Mutating a nanobody against an SRPBCC domain-containing protein

The target was an SRPBCC domain-containing protein from Pseudomonadota: MEFFAQVPAPAATPEQLQTLLTIADLPRWCASLYAVRRANGQRGEIETLWGVFEVTREPIRGGVRFSLPGCPNAFTWSVTTGLPPEPGTIVVHATINRTGHDPDFIESIETFVSDWGTGLRQGLTG

The starting nanobody, numbered sequentially like the target, was: QVQLVETGGGLVQPGGSLRLSCTASGFSISSFAMTWYRQAPGKQRELVAVIFRRGTFANYTDSVRGRFTISRDNTKNMVYLQMNSLKPEDTAVYYCNVYNDNSWGQGTQVTVSS

Predicted structure:
Amino acid sequence: MEFFAQVPAPAATPEQLQTLLTIADLPRWCASLYAVRRANGQRGEIETLWGVFEVTREPIRGGVRFSLPGCPNAFTWSVTTGLPPEPGTIVVHATINRTGHDPDFIESIETFVSDWGTGLRQGLTG
Amino acid sequence: QVQLVETGGGLVQPGGSLRLSCTASGFSISSFAMTWYRQAPGKQRELVAVIFRRGTFANYTDSVRGRFTISRDNTKNMVYLQMNSLKPEDTAVYYCNVYNDNSWGQGTQVTVSS
């Protein structure tokens, strides 16, 4: 399953996303990410609305990808901009390894991508 | 008038139990994820638990996992927190809220002490 949030941000660049969206700052950008227990380069441990997870960060074309390698749903999300067909739009894209799930769990992922959208709007329009 | 009222706090010995209640009025909780937060003196308010609309998914901060249970009754417009195996570090004012809302009620005091 995949989940999206889109934020119009014509001034945002992939390099800005790669600089600003660090593991240490995740709670600043997403309310569903409550705290960072440790951050060391491209790895860390975070408290989320789903519990405590190891997190990995990967710079990618357009921005960054984060993954929860210990998650049984293979939860992964990216935050990208500057890409066709809408290069002025930031896309938050999240995925799980299931085609269906508990409706409340699906709502929690929809909440997560919405929280990213809110955080990006507030943090990038200032 | 939209209101959330927390009750059920009190003084309890370590290892004891309390059940907190949250009564909503002026809106239906059935449309929202609901939370319990707590704030100890001199500390920031911290999330304790979250429960989603149907009550089939809930999660907890690690310090309470296995000891606390959040539940909801949408027909009574109520949220609950069952607190078992209480520890002195659970001493705080406990608040019920809608997920991501910044309006806070009075809360209910929980004190865990010998």

All structures and effects on binding described here were predicted by computation, not measured.

The first mutant was N100→K in the nanobody's CDR3, where the asparagine hydrogen-bonded to D115 on a target helix. Predicted binding worsened, and the starting design stayed. The mutant could not be placed reliably on the target. Lysine near an aspartate looks attractive, but a long, flexible side chain may be a poor substitute for a short hydrogen bond.

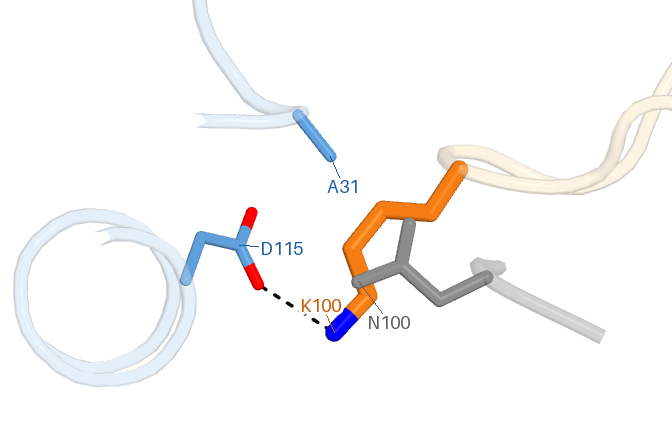
N100→K near target A31 and D115, with the old side chain in gray, the new one in orange and target residues in blue. Here and below, any dashes link polar atoms that lie close in one sampled model; the discussion ignores those that don't recur across predictions.

Next came R53→K, F57→W and N59→L in CDR2. R53 formed a salt bridge with target E107, F57 lay against target W50, D104 and S108, and N59 hydrogen-bonded to the backbone of target L49. The mutant was predicted to be strongly affinity-lowering, with no dependable binding mode. Leucine cannot make that side-chain hydrogen bond and tryptophan needs more room, but the individual effects could not be separated.

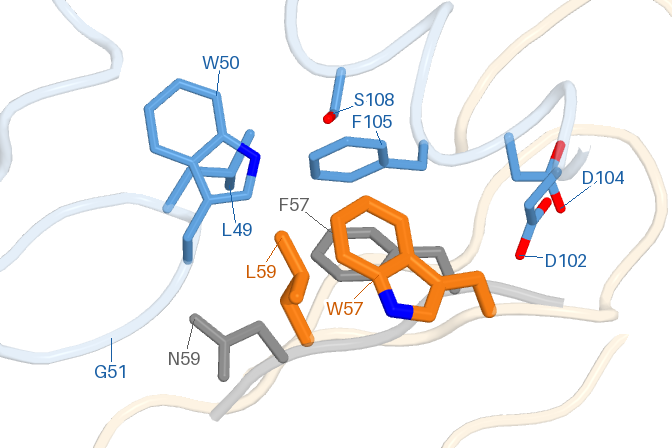
F57→W and N59→L beside target L49, W50, D104 and S108.

F32→Y in CDR1 was combined with T56→S in CDR2 and Y99→K in CDR3. Nanobody F32 had no steady contact, T56 hydrogen-bonded to target D102 and D104, and Y99 hydrogen-bonded to target S32 and D115 while touching T111. Modelled binding came out weaker than for the starting design, and the docking was uncertain. I would suspect the lysine, since the other changes were conservative and it removed both a ring and a hydroxyl from the interface.

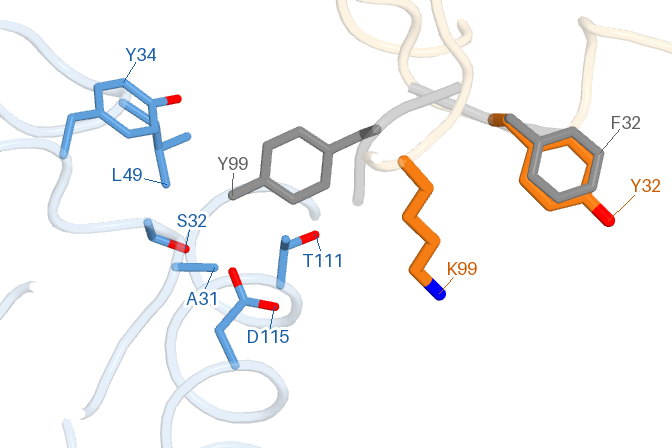
Y99→K and F32→Y, overlaid on the earlier pose, near target S32, T111 and D115.

R53→Y, R54→P and F57→E altered both arginines that paired with the target's acidic helix, at E107 and D104 respectively, and the ring beside target W50. In a word, the prediction was worse. No trustworthy complex emerged. Removing positive charges and adding a negative one probably suited this acidic surface poorly, and proline also lacks a backbone NH to donate.

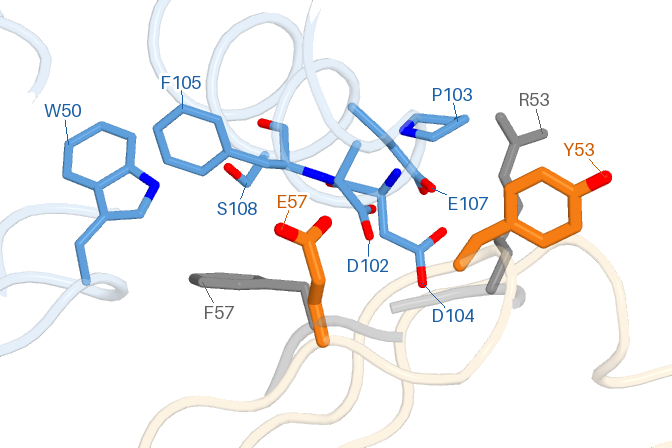
F57→E and R53→Y, overlaid on the earlier pose, with target W50, D104 and E107.

G55→E and T56→N changed the tip of CDR2, where both backbones hydrogen-bonded to target D104 and the threonine also reached target D102. Predicted binding fell sharply, and the nanobody's position became unclear. Glutamate would bring another carboxylate close to those aspartates, and the turn may have needed glycine's freedom.

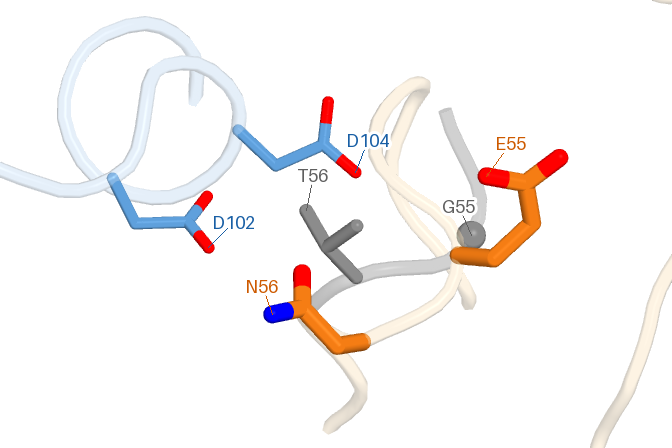
T56→N and G55→E, overlaid on the earlier pose, beside target D102 and D104.

R53→H and F57→N replaced the partner of target E107 and the ring resting on target W50. This pair was computed to lower affinity greatly, leaving no convincing arrangement. Histidine is short and mostly neutral, and asparagine offers little nonpolar surface, so both interactions may have suffered.

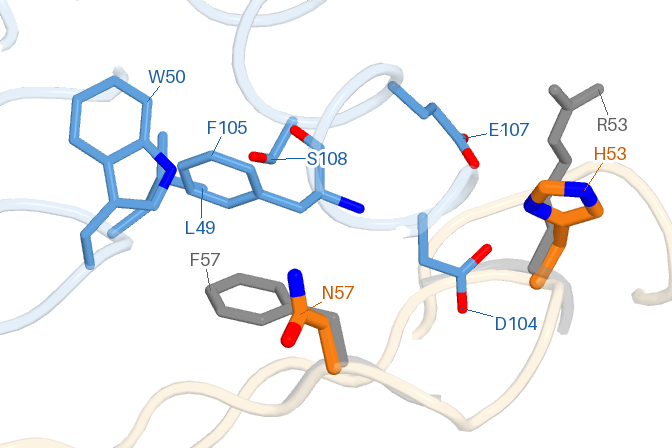
F57→N and R53→H, overlaid on the earlier pose, near target W50, D104 and E107.

R53→P, G55→P and N59→F involved the salt bridge to target E107, a backbone bond to target D104 and the bond to the target's L49 backbone. Modelled binding was far weaker than for the starting design, which remained the reference. The placement was again unreliable. Prolines could have distorted the CDR2 turn, and phenylalanine has no side-chain donor.

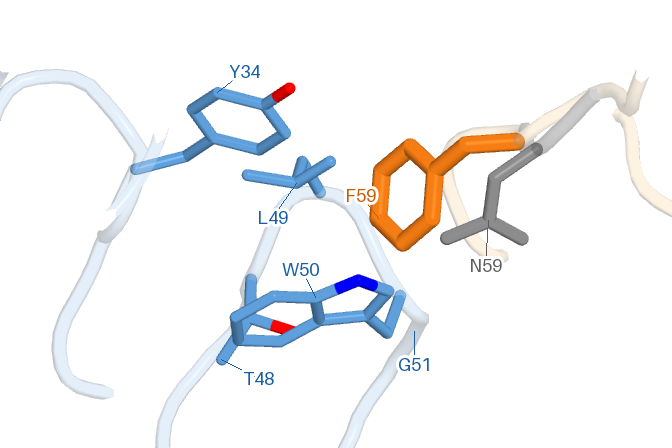
N59→F, overlaid on the earlier pose, by target L49, W50 and G51.

F52→L changed a CDR2 ring lying between the target's loop, at L49, and its helix, at D104, E107 and S108. My summary of the prediction would be much better, and this became the best design so far. Leucine kept target L49, D104 and S108, gave up E107 and gained W50, and the whole nanobody shifted. Its framework L47 left target Y34 for target E47 and V52, and its V50 met target L49, while R53 and R54 stopped resting against target E107 and P103. The smaller side chain probably let the nanobody settle more closely against the target loop.

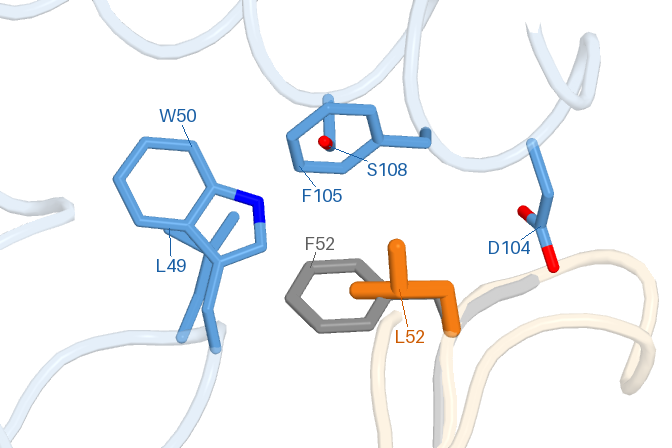
F52→L, with the old binder overlaid on the new pose, among target L49, W50, D104 and S108.

R54→S and N100→L were made on that leucine design. R54 now formed a salt bridge with target E107 and a backbone bond to D104, while N100 hydrogen-bonded to the target's A31 backbone and touched its Y34. Predicted binding deteriorated badly, with no reliable complex. Each mutation removed a polar side-chain interaction, and either loss could have mattered.

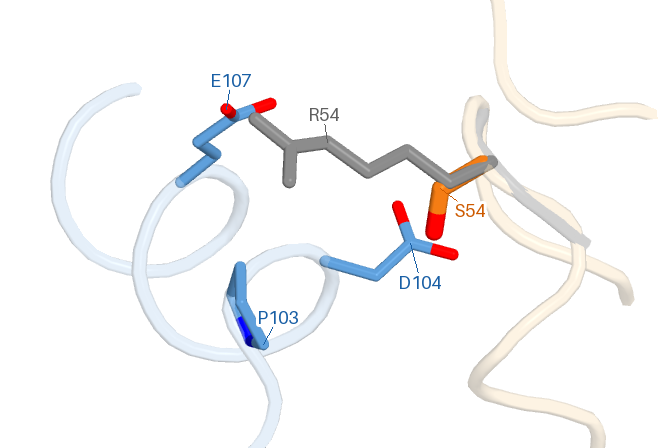
R54→S, overlaid on the earlier pose, near target P103, D104 and E107.

Y99→K was then tested alone, the tyrosine at this stage hydrogen-bonding to target S32 and D115 and leaning on target Y34. The mutant was predicted to be strongly affinity-lowering and could not be docked with any certainty. This supported the earlier suspicion: a possible salt bridge to D115 apparently did not replace a rigid ring with a well-placed hydroxyl.

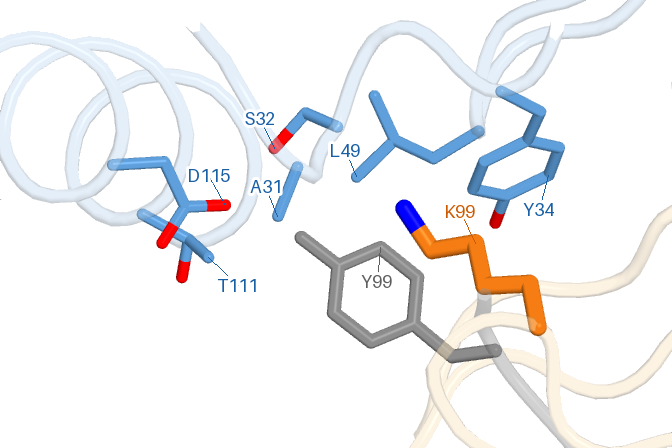
Y99→K, overlaid on the earlier pose, near target S32, Y34 and D115.

F57→Y added a hydroxyl to the ring that now touched target W50 and F105. Modelled binding came out far weaker than for the best design so far. Tyrosine kept both neighbours, but nanobody L47 lost target E47, nanobody V50 lost target L49, and nanobody L52 lost target S108. The interface seemed to loosen, though the local contacts did not explain why.

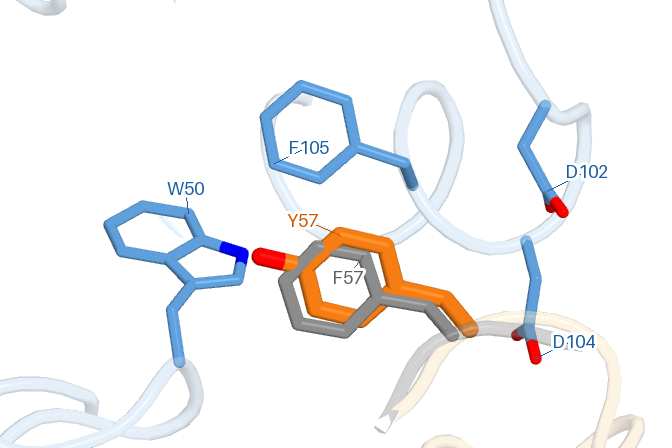
F57→Y beside target W50 and F105.

S28→T, L52→Q and T56→S came together. S28 in CDR1 had no steady contact, L52 touched target L49, W50, D104 and S108, and T56 bonded to target D102 and, through its backbone, D104. In a word, the prediction was better, and all three were carried forward. Q52 hydrogen-bonded to the target's L49 backbone while staying against D104 and S108, S56 added a bond to target D104, and T28 remained out of contact. In the framework, E46 formed a salt bridge with target R37, and L47 gained a backbone bond to target E47 and contact with G51. Nanobody F57 and Y99 lost target W50 and Y34, respectively. The added polar interactions plausibly outweighed those losses, but no single mutation could be credited.

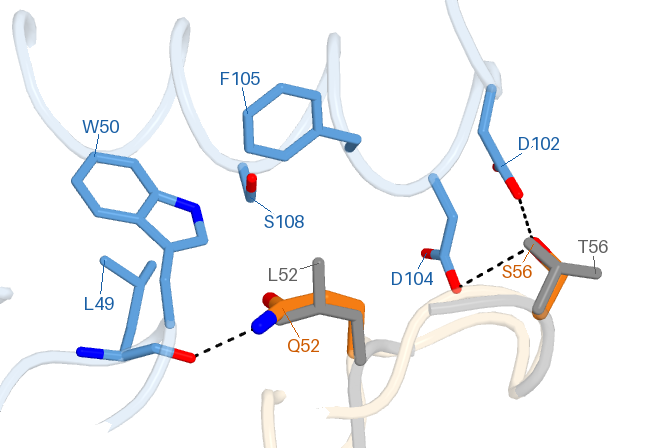
L52→Q and T56→S with target L49, D102, D104 and S108.

On this new background, F57→Y was paired with D101→N in CDR3. F57 touched target F105 and made a backbone bond to D104, while D101 had no steady contact. Predicted binding improved, making this the best design so far. Y57 retained those interactions and also lay against target W50 and D104. N101 made no steady contact, and nanobody N100 lost its bond to the target's A31 backbone. Given tyrosine's earlier result, either the Q52 and S56 background accommodated it better, or removing a negative charge helped against an acidic target, or both.

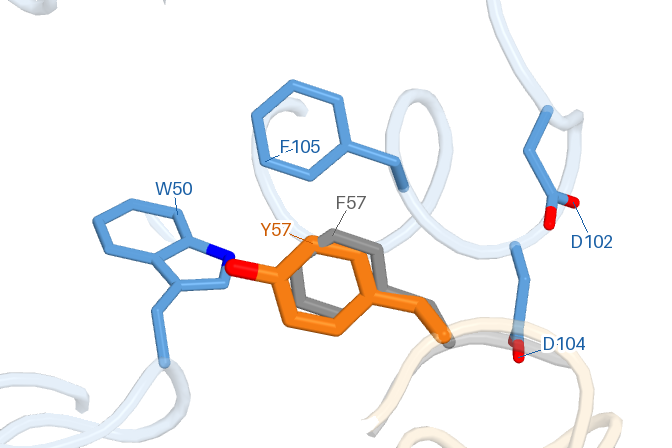
F57→Y among target W50, D102, D104 and F105.

V50→T, G55→S and N100→R followed. V50 in CDR2 rested on the target's L49, W50 and G51 loop, G55 made a backbone bond to target D104, and N100 touched target A31 and Y34. The mutant was computed to lower affinity markedly and was dropped. T50 gained a bond to the target's L49 backbone but kept close packing only with W50. S55 preserved the backbone bond, and R100 lost target Y34. Nanobody L47 gained a backbone bond to target R37, while Q52 and Y57 lost their packing with target S108 and D104. The new hydrogen bonds apparently did not make up for the poorer fit.

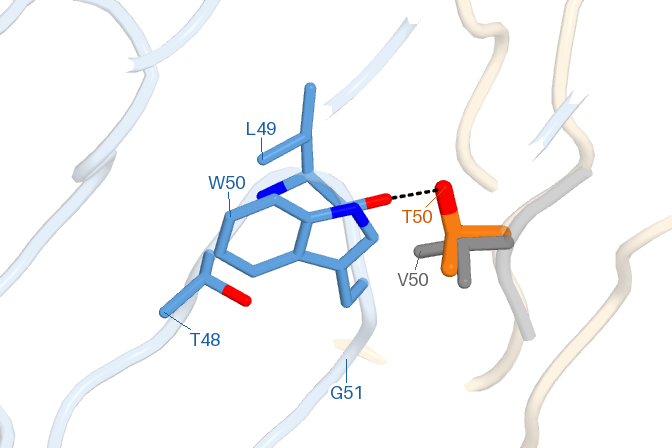
V50→T against target T48, L49, W50 and G51.

Y57→L replaced the ring that touched target W50, D104 and F105. Modelled binding was weaker than for the best design so far. Leucine kept only F105, and the backbone bond to D104 disappeared. Nanobody R54 gained target P103, but L47, V50 and Q52 each lost an interaction with the target. A broad aromatic face was probably needed to span W50 and F105.

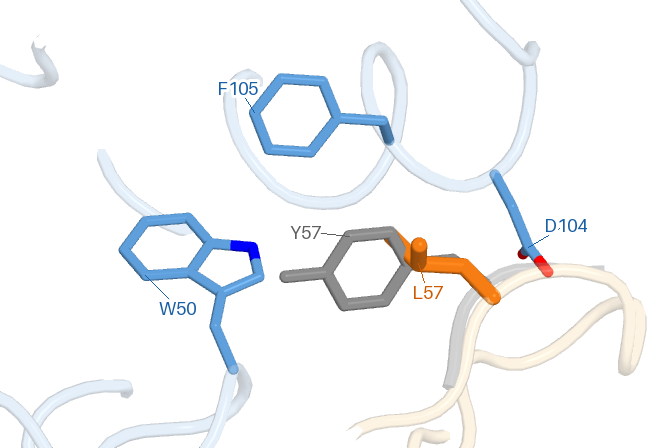
Y57→L beside target W50, D104 and F105.

V50→L lengthened the side chain sitting against target L49, W50 and G51. I would sum up the prediction as much worse, and no settled binding mode was found. Leucine is just as nonpolar as valine, so its size or branching presumably did not fit against this loop.

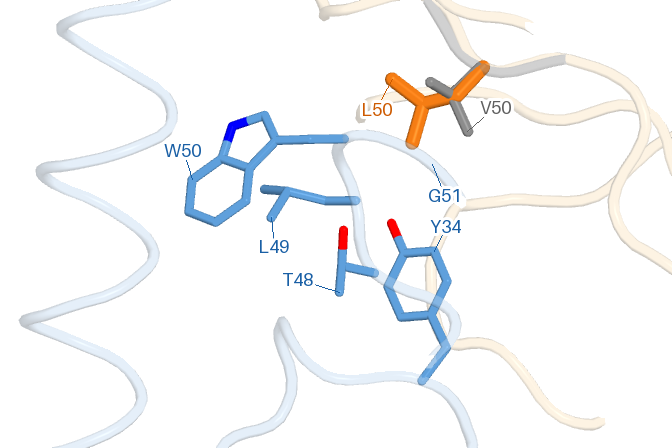
V50→L, overlaid on the earlier pose, by target L49, W50 and G51.

V50→M, R54→V and Y57→V changed that same valine, the partner of target E107 and the ring against target W50 and F105. Predicted binding worsened greatly, and the complex was poorly defined. Crowding at nanobody position 50, the lost charge and the lost ring could each have contributed.

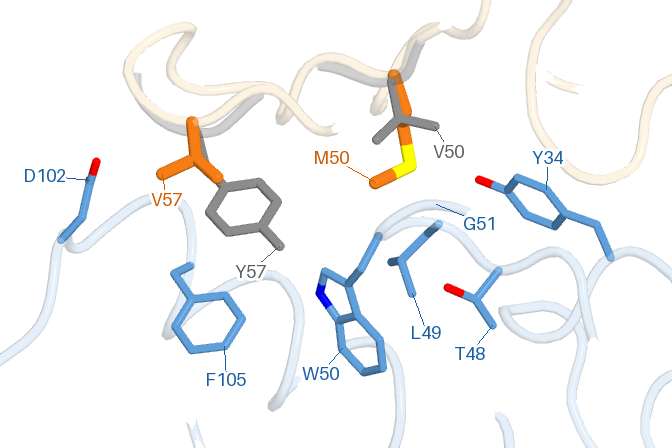
V50→M and Y57→V, overlaid on the earlier pose, near target L49, W50 and F105.

The best design overall carried S28→T, F52→Q, T56→S, F57→Y and D101→N. It had a confidently modelled interface and was predicted to bind far better than the start: QVQLVETGGGLVQPGGSLRLSCTASGFTISSFAMTWYRQAPGKQRELVAVIQRRGSYANYTDSVRGRFTISRDNTKNMVYLQMNSLKPEDTAVYYCNVYNNNSWGQGTQVTVSS

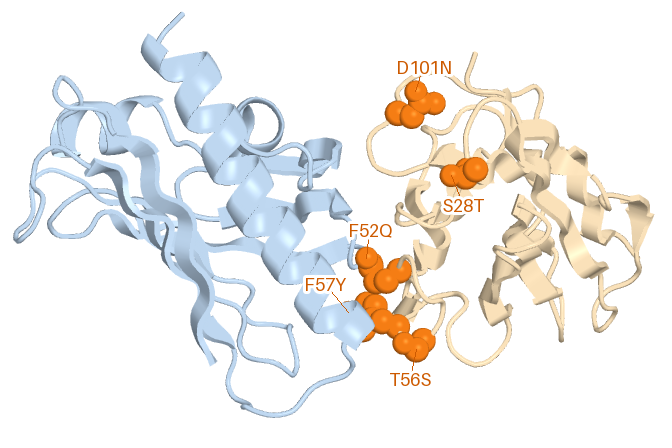
The final complex, with the target in pale blue, the nanobody in pale orange and side chains that differ from the start as orange spheres.

Against this target, the predictions favor a CDR2 that wraps D104 in backbone hydrogen bonds from nanobody positions 53 to 57. They favor keeping glycine at 55, a small hydroxyl at 56 for target D102 and D104, and arginines at 53 and 54, which ended up bonding to target T111 and E107, although most of these preferences rest on combined mutations. Position 52 did best with something smaller than phenylalanine: leucine, or glutamine able to reach the target's L49 backbone. Position 57 called for an aromatic ring against target W50 and F105, with tyrosine's merit depending on the other mutations present.

Along the target's L49 to G51 loop, the predictions favor the nanobody's compact V50, supported by its L47 and by N59 bonding to the loop backbone. In CDR3 they favor Y99 for target D115 and N100 against target A31 and Y34. They argue against longer side chains at 50, lysine at 99 or 100 merely because an aspartate is near, and prolines or acidic residues in the CDR2 turn.